Biochemist: The target is a hemerythrin-like domain-containing protein from Actinomycetes.

Target sequence: MCEYCGCQAVTAIDELTREHDTVVNMIGEVRAAHAAGDVAGMAAVARRIAAVLGPHTAVEEHGLFPLLAGDFPEQIAALEDEHRRIEAVLDAASGGTPADPAWPRRLLDALEVLREHILKEQDGVFPAALTTLSGDDWDAVDEVRRRQTASAAG

Starting binder: QPKEKEFFLLIGKNLKKLTKIARERGEDANLADAEKVMSEDDFKEFVKGLEYVESLSGVSKYEVAKVILQVLAETGNAFLALGAVVFILQ

Predicted structure:
């Protein structure tokens, strides 16, 4: 993807992409749990997805997206709206297995939105960012990642 | 990098207009359709951006324009159109 340096741009995108790969694998785990009728299993995996997505979206929303929002405000707002919609469904499982019989379907639907969201980021947002952002911009993204890592350790 | 950023900004600025004409024209959408909906100044800069992509990739400015318009027609998404341009440049 980035051919021009072994810089923070390559590191930042690589980290975000690896988190996407992890989440995509866990979407498969939720689908398998659903096929088995295992709602508690779906909830457990949903909490694991949320644990990856929390720091991931923080890097995006506090680091990467602000650097693009001035030029692409509607597109960034739509991505952030998708984050909120997905997070709401995942957060329903934060205290255990949701009792609402509609939740398993809502989770599957949210994860389909998430799958499409990940594709828009990997095929659109990340290439655009690698092309348009400066080294100083990538330093700012790295600083947000460092803050997220420090927060998770605490 | 400055030229690529300027080009991407033009696509974003004209997103709604380009998406609308691309959807109306379907598979036939082309550079002349972009000219119809962009201001004269924006269109001149758009063509410069297409020529820059052509100079780096060997893909004609007309084909680059058609790719951009097709992605906008199918998705309405500026980032996906920009991603397609980046793919052409590789």
């Amino acid at each position: 993807m980035c051919e021009y340096c072994g810089c923070q741009a390559v590191t930042a995108i690589d980290e975000l992409t690896r988190e996407h790969d992890t989440v995509v694998n866990m979407i498969g785990e939720v689908r398998a749990a659903h096929a088995a009728g295992d709602v508690a299993g779906m909830a457990a995996v949903a909490r694991r997805i949320a644990a990856v997505l929390g720091p991931h979206t923080a890097v995006e929303e506090h680091g990467l997206f602000p650097l693009l929002a001035g030029d692409f405000p509607e597109q960034i707002a739509a991505l952030e709206d998708e984050h909120r919609r997905i997070e709401a469904v995942l957060d329903a499982a934060s205290g255990g297995t949701p009792a609402d019989p509609a939740w398993p379907r809502r989770l599957l639907d949210a994860l389909e939105v998430l799958r499409e969201h990940i594709l828009k980021e990997q095929d659109g947002v990340f290439p655009a960012a690698l092309t348009t952002l400066s080294g100083d911009d990538w330093d700012a993204v790295d600083e947000v990642r460092r803050r997220q890592t420090a927060s998770a350790a605490g | 990098q400055p030229k690529e950023k300027e080009f991407f900004l033009l696509i974003g600025k004209n997103l709604k207009k380009l998406t609308k004409i691309a959807r109306e024209r379907g598979e036939d959408a082309n550079l002349a359709d972009a000219e119809k909906v962009m201001s004269e100044d924006d269109f001149k800069e758009f063509v410069k951006g297409l020529e820059y992509v052509e100079s780096l990739s060997g893909v004609s400015k007309y084909e680059v324009a058609k790719v951009i318009l097709q992605v906008l027609a199918e998705t309405g998404n500026a980032f996906l159109a920009l991603g397609a341009v980046v793919f052409i440049l590789q």

Structural biologist: The structures and binding changes all come from a computational model, not from measurement.

Biochemist: Binder L9, in helix 1, rests against target D71. What does L9R do to binding?

Structural biologist: Predicted binding becomes stronger, and this candidate becomes the baseline. The arginine still touches D71, and binder F8 gains a contact with target A128. A positive charge probably suits the acidic neighbour, though no salt bridge appears.

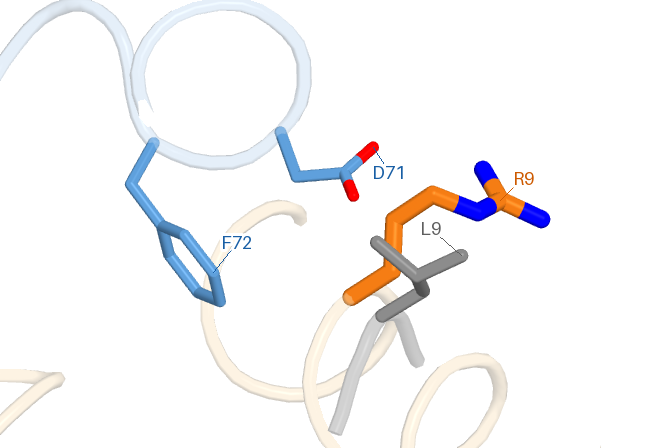
L9R beside target D71 and F72, with the old side chain gray, the new one orange and target residues blue. Each close-up shows one of several predicted models, with close polar atoms joined by dashes; the text follows the consensus of the predictions, so the two can differ.

Biochemist: Binder K5, also in helix 1, contacts target T132. Is K5N good or bad for binding?

Structural biologist: Very bad, the model predicts. It cannot place the binder reliably, so there are no new contacts to read. Asparagine may lack the reach or charge needed here.

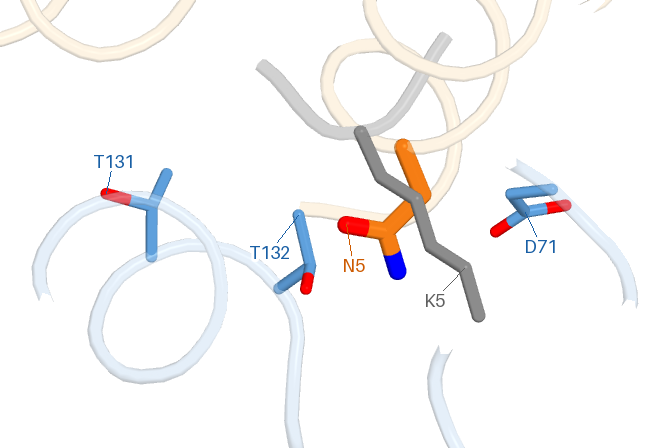
K5N with target D71, T131 and T132.

Biochemist: Binder R9 lies against target D71. Does R9D outperform the baseline?

Structural biologist: No, it is predicted to underperform badly, with no dependable binding arrangement. The two aspartates likely repel each other.

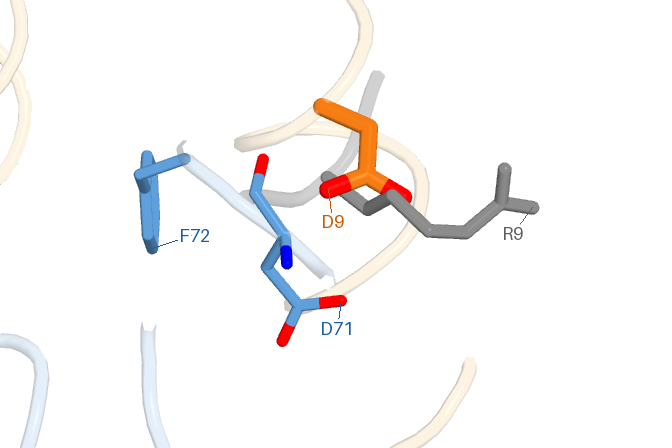
R9D with target D71 and F72.

Biochemist: In helix 5, binder L80 sits against target K120 and D123. What follows from L80F?

Structural biologist: Modelled binding becomes much weaker, and the docking is uncertain. Phenylalanine is still hydrophobic, but its rigid ring may not fit where leucine does.

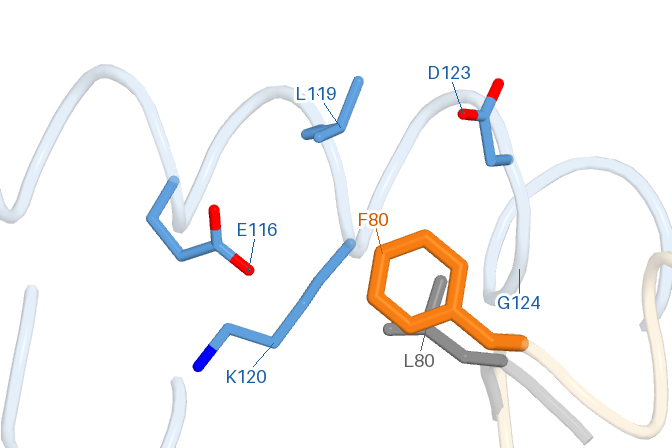
L80F with target E116, L119, K120, D123 and G124.

Biochemist: Next door, binder F79 nestles among target L68, F72, Q75, I76, G124, V125 and A128. Good or bad: F79H?

Structural biologist: Very bad in the prediction, which yields no trustworthy complex. A smaller, polar ring is probably a poor match for this largely nonpolar pocket.

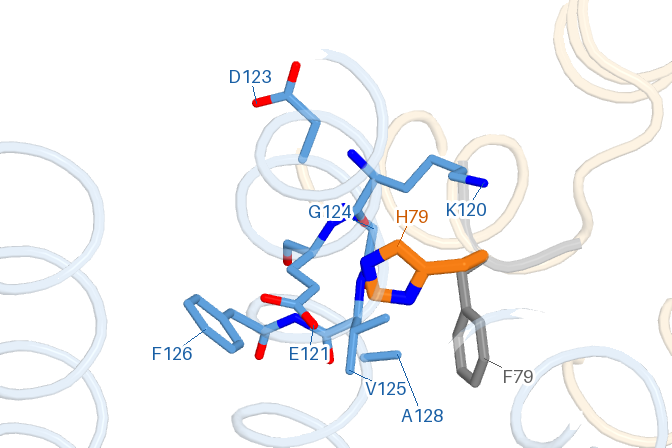
F79H laid onto the earlier design's pose, with target K120, E121, D123, G124, V125, F126 and A128.

Biochemist: Binder L15, in helix 1, touches target Q75. Does L15P beat the baseline?

Structural biologist: No, it is expected to fall far short, and its placement is unresolved. Proline lacks the backbone hydrogen that helical hydrogen bonding needs, so it likely distorts helix 1.

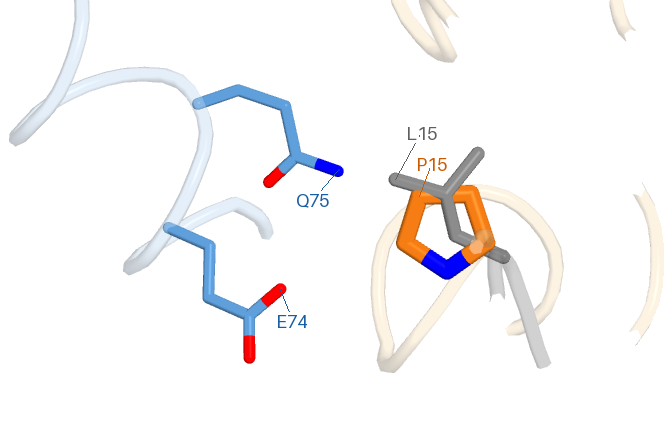
L15P with target E74 and Q75.

Biochemist: Back to binder L80, against target K120 and D123. How does L80H affect binding?

Structural biologist: Computed binding weakens sharply, with no clear way to dock. Like phenylalanine, histidine substitutes a flat ring for a branched chain, and its polarity may add to the mismatch.

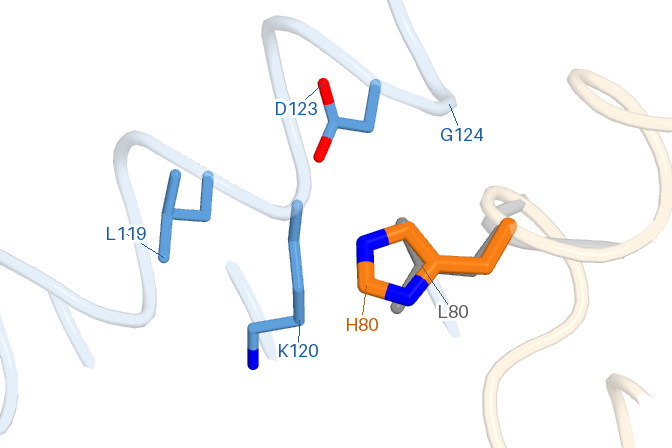
L80H with target L119, K120, D123 and G124.

Biochemist: K5S shortens the binder side chain that meets target T132. Is that good or bad?

Structural biologist: Very bad for predicted binding, and the model offers no reliable interface. Serine can form hydrogen bonds, as asparagine can, so polarity alone seems unable to replace lysine.

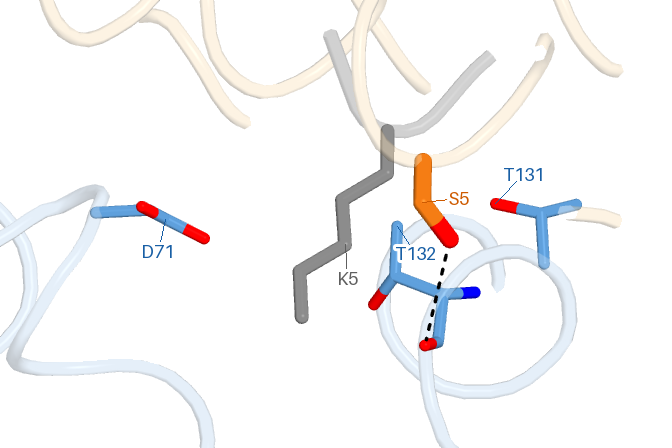
K5S with target D71, T131 and T132.

Biochemist: Binder F8, in helix 1, covers target A128, T131 and T132. Does F8A do better than the baseline?

Structural biologist: No, it does worse in the model. The alanine touches only target F72. Binder K5 also loses target T132, and binder A78 loses target Q75, which suggests that the large ring helps seat both helices.

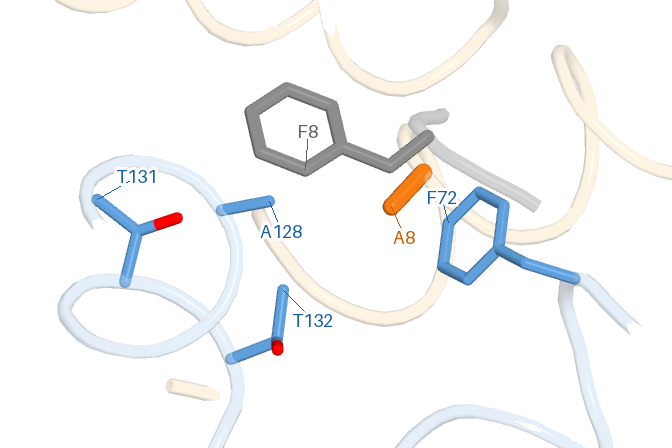
F8A with target F72, A128, T131 and T132.

Biochemist: L80G removes the binder side chain lying against target K120 and D123. What is the consequence?

Structural biologist: Binding is predicted to be much weaker, with no settled position on the target. Glycine probably leaves a gap and loosens the helix. With both rings also faring poorly, leucine's size and shape seem to matter.

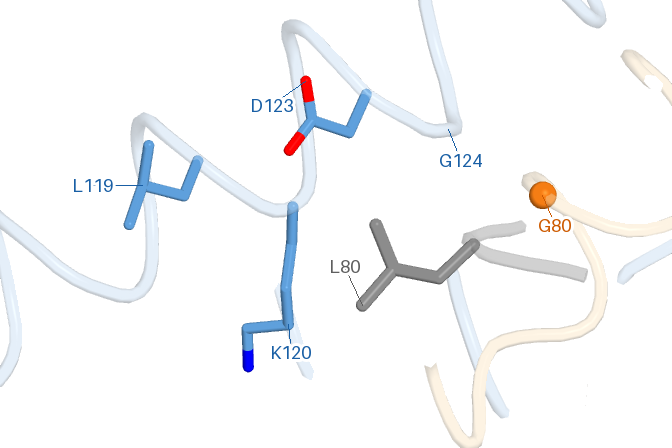
L80G with target L119, K120, D123 and G124.

Biochemist: K5I puts a hydrophobic residue where the binder's lysine contacts target T132. Good or bad?

Structural biologist: Very bad, by prediction, and the complex is too uncertain to interpret. Asparagine, serine and isoleucine all lack lysine's length and positive charge, so either property could be what counts.

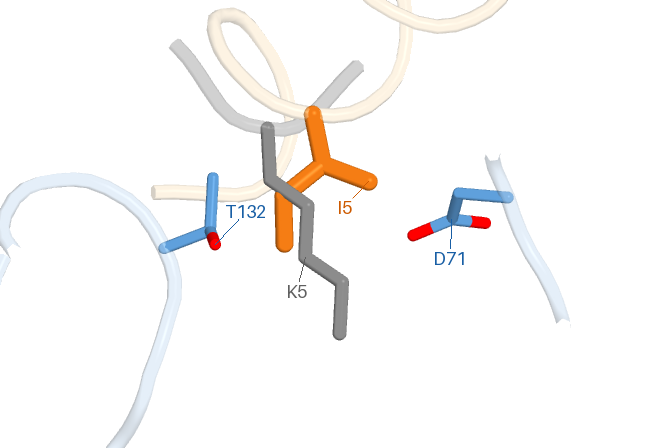
K5I with target D71 and T132.

Biochemist: Binder F87, in helix 5, has no consistent contact with the target. Does F87R outperform the baseline?

Structural biologist: Yes, it is predicted to, and it joins L9R in the baseline. The arginine forms a hydrogen bond to the backbone of target D123. Its long chain and polar tip offer a link that phenylalanine cannot make, which plausibly explains the gain.

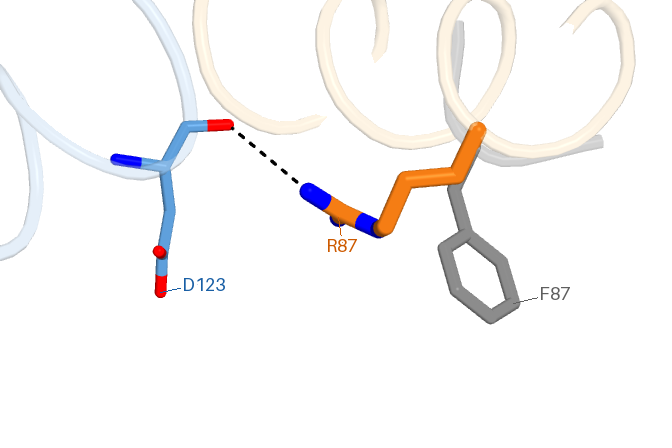
F87R with target D123.

Biochemist: Binder R9 still touches target D71. What does R9D do on this new baseline?

Structural biologist: Modelled binding again becomes much weaker, without a credible docking. The arginine at binder position 87 apparently cannot offset a negative charge facing D71.

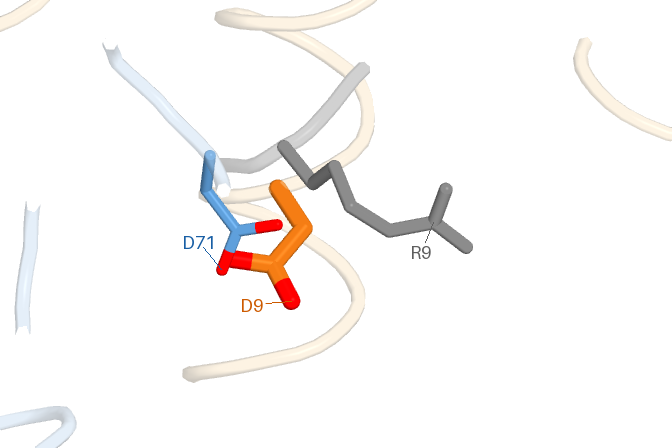
R9D with target D71.

Biochemist: Binder Q1, in the loop at the chain's start, only grazes target T131 and T132. Is Q1N good or bad?

Structural biologist: Very bad, according to the model. The asparagine just brushes T131. Such faint contacts do not explain so large a drop.

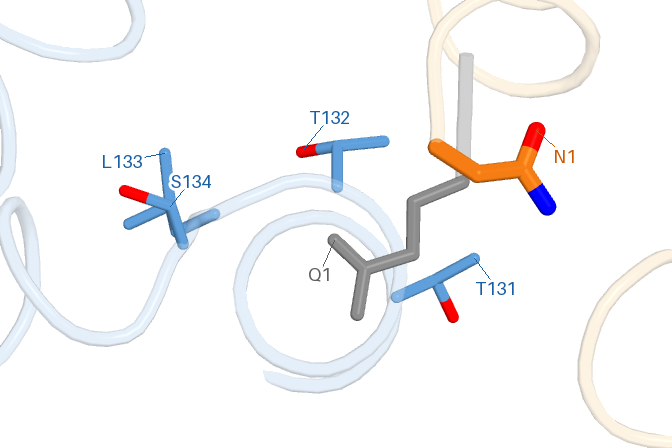
Q1N with target T131, T132, L133 and S134.

Biochemist: Binder L82, in helix 5, meets target F72 and A128. Does L82I surpass the baseline?

Structural biologist: Yes, predicted binding improves, and the mutation is kept. Isoleucine touches the same residues, so the contacts do not reveal why. Branching nearer the backbone may fit this nonpolar patch more snugly.

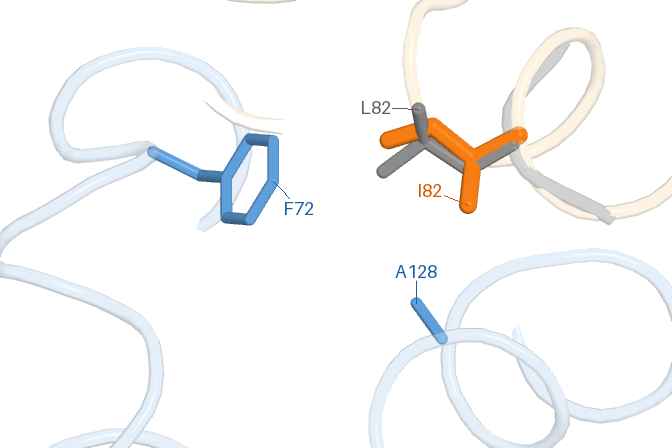
L82I with target F72 and A128.

Biochemist: Binder L15 leans on target Q75. What consequence does L15E have?

Structural biologist: Predicted binding becomes much stronger, and this mutation is kept too. Glutamate retains the contact with Q75 and adds a hydrogen bond, probably making it a better partner for that polar residue. Elsewhere, binder K5 gains target D71, binder F8 gains target F72, and binder F79 gains target L79, suggesting a closer overall fit.

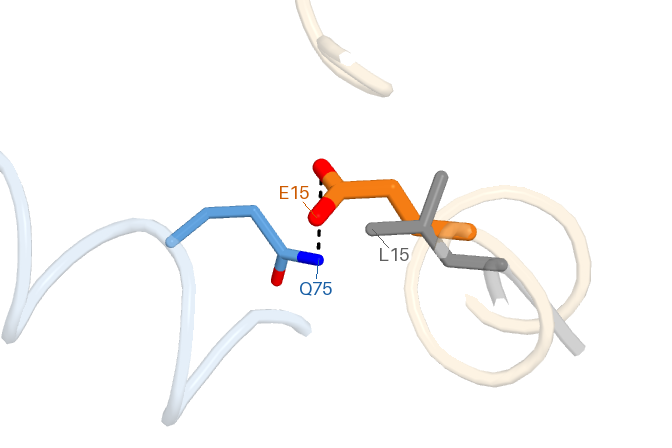
L15E with target Q75.

Biochemist: Which candidate ranks best overall?

Structural biologist: The one carrying L9R, L15E, L82I and F87R. It is predicted to bind far better than the start, and its interface is modelled with confidence.

Its sequence: QPKEKEFFRLIGKNEKKLTKIARERGEDANLADAEKVMSEDDFKEFVKGLEYVESLSGVSKYEVAKVILQVLAETGNAFLAIGAVVRILQ

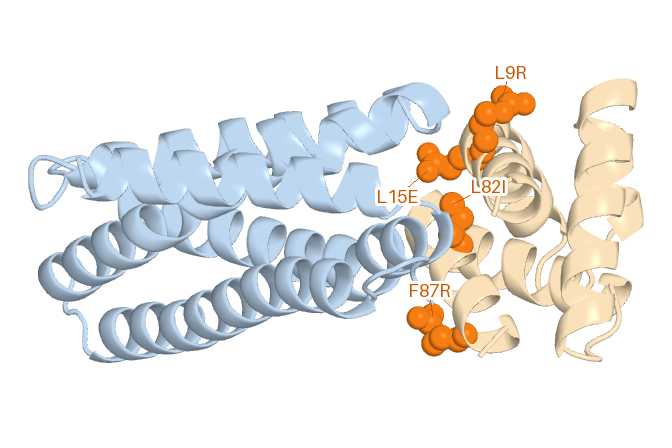
The whole final complex, with the target pale blue, the binder pale orange and the side chains that differ from the start as orange spheres.

Biochemist: So what does this target want from a binder?

Structural biologist: The predictions favor a hydrophobic centre built from binder helices 1 and 5. It needs phenylalanine at position 79, in the pocket around target F72, I76, L79, V125 and A128, and a large side chain such as F8 over target F72, T131 and T132. Leucine is preferred at binder position 80, against target K120 and D123, and isoleucine at 82, against target F72 and A128.

Around that centre, they favor long, charged side chains. Binder K5 and R9 both meet target D71, with K5 forming a salt bridge in the best candidate, while binder E15 hydrogen-bonds to target Q75. Arginine is favored at binder position 87, although its hydrogen bond to the target backbone is not among that candidate's contacts.

The predictions argue against aspartate at binder position 9, shorter uncharged residues at 5, alanine at 8, proline at 15, histidine at 79, and rings or glycine at 80. They also favor glutamine over asparagine at position 1, for reasons the contacts leave open.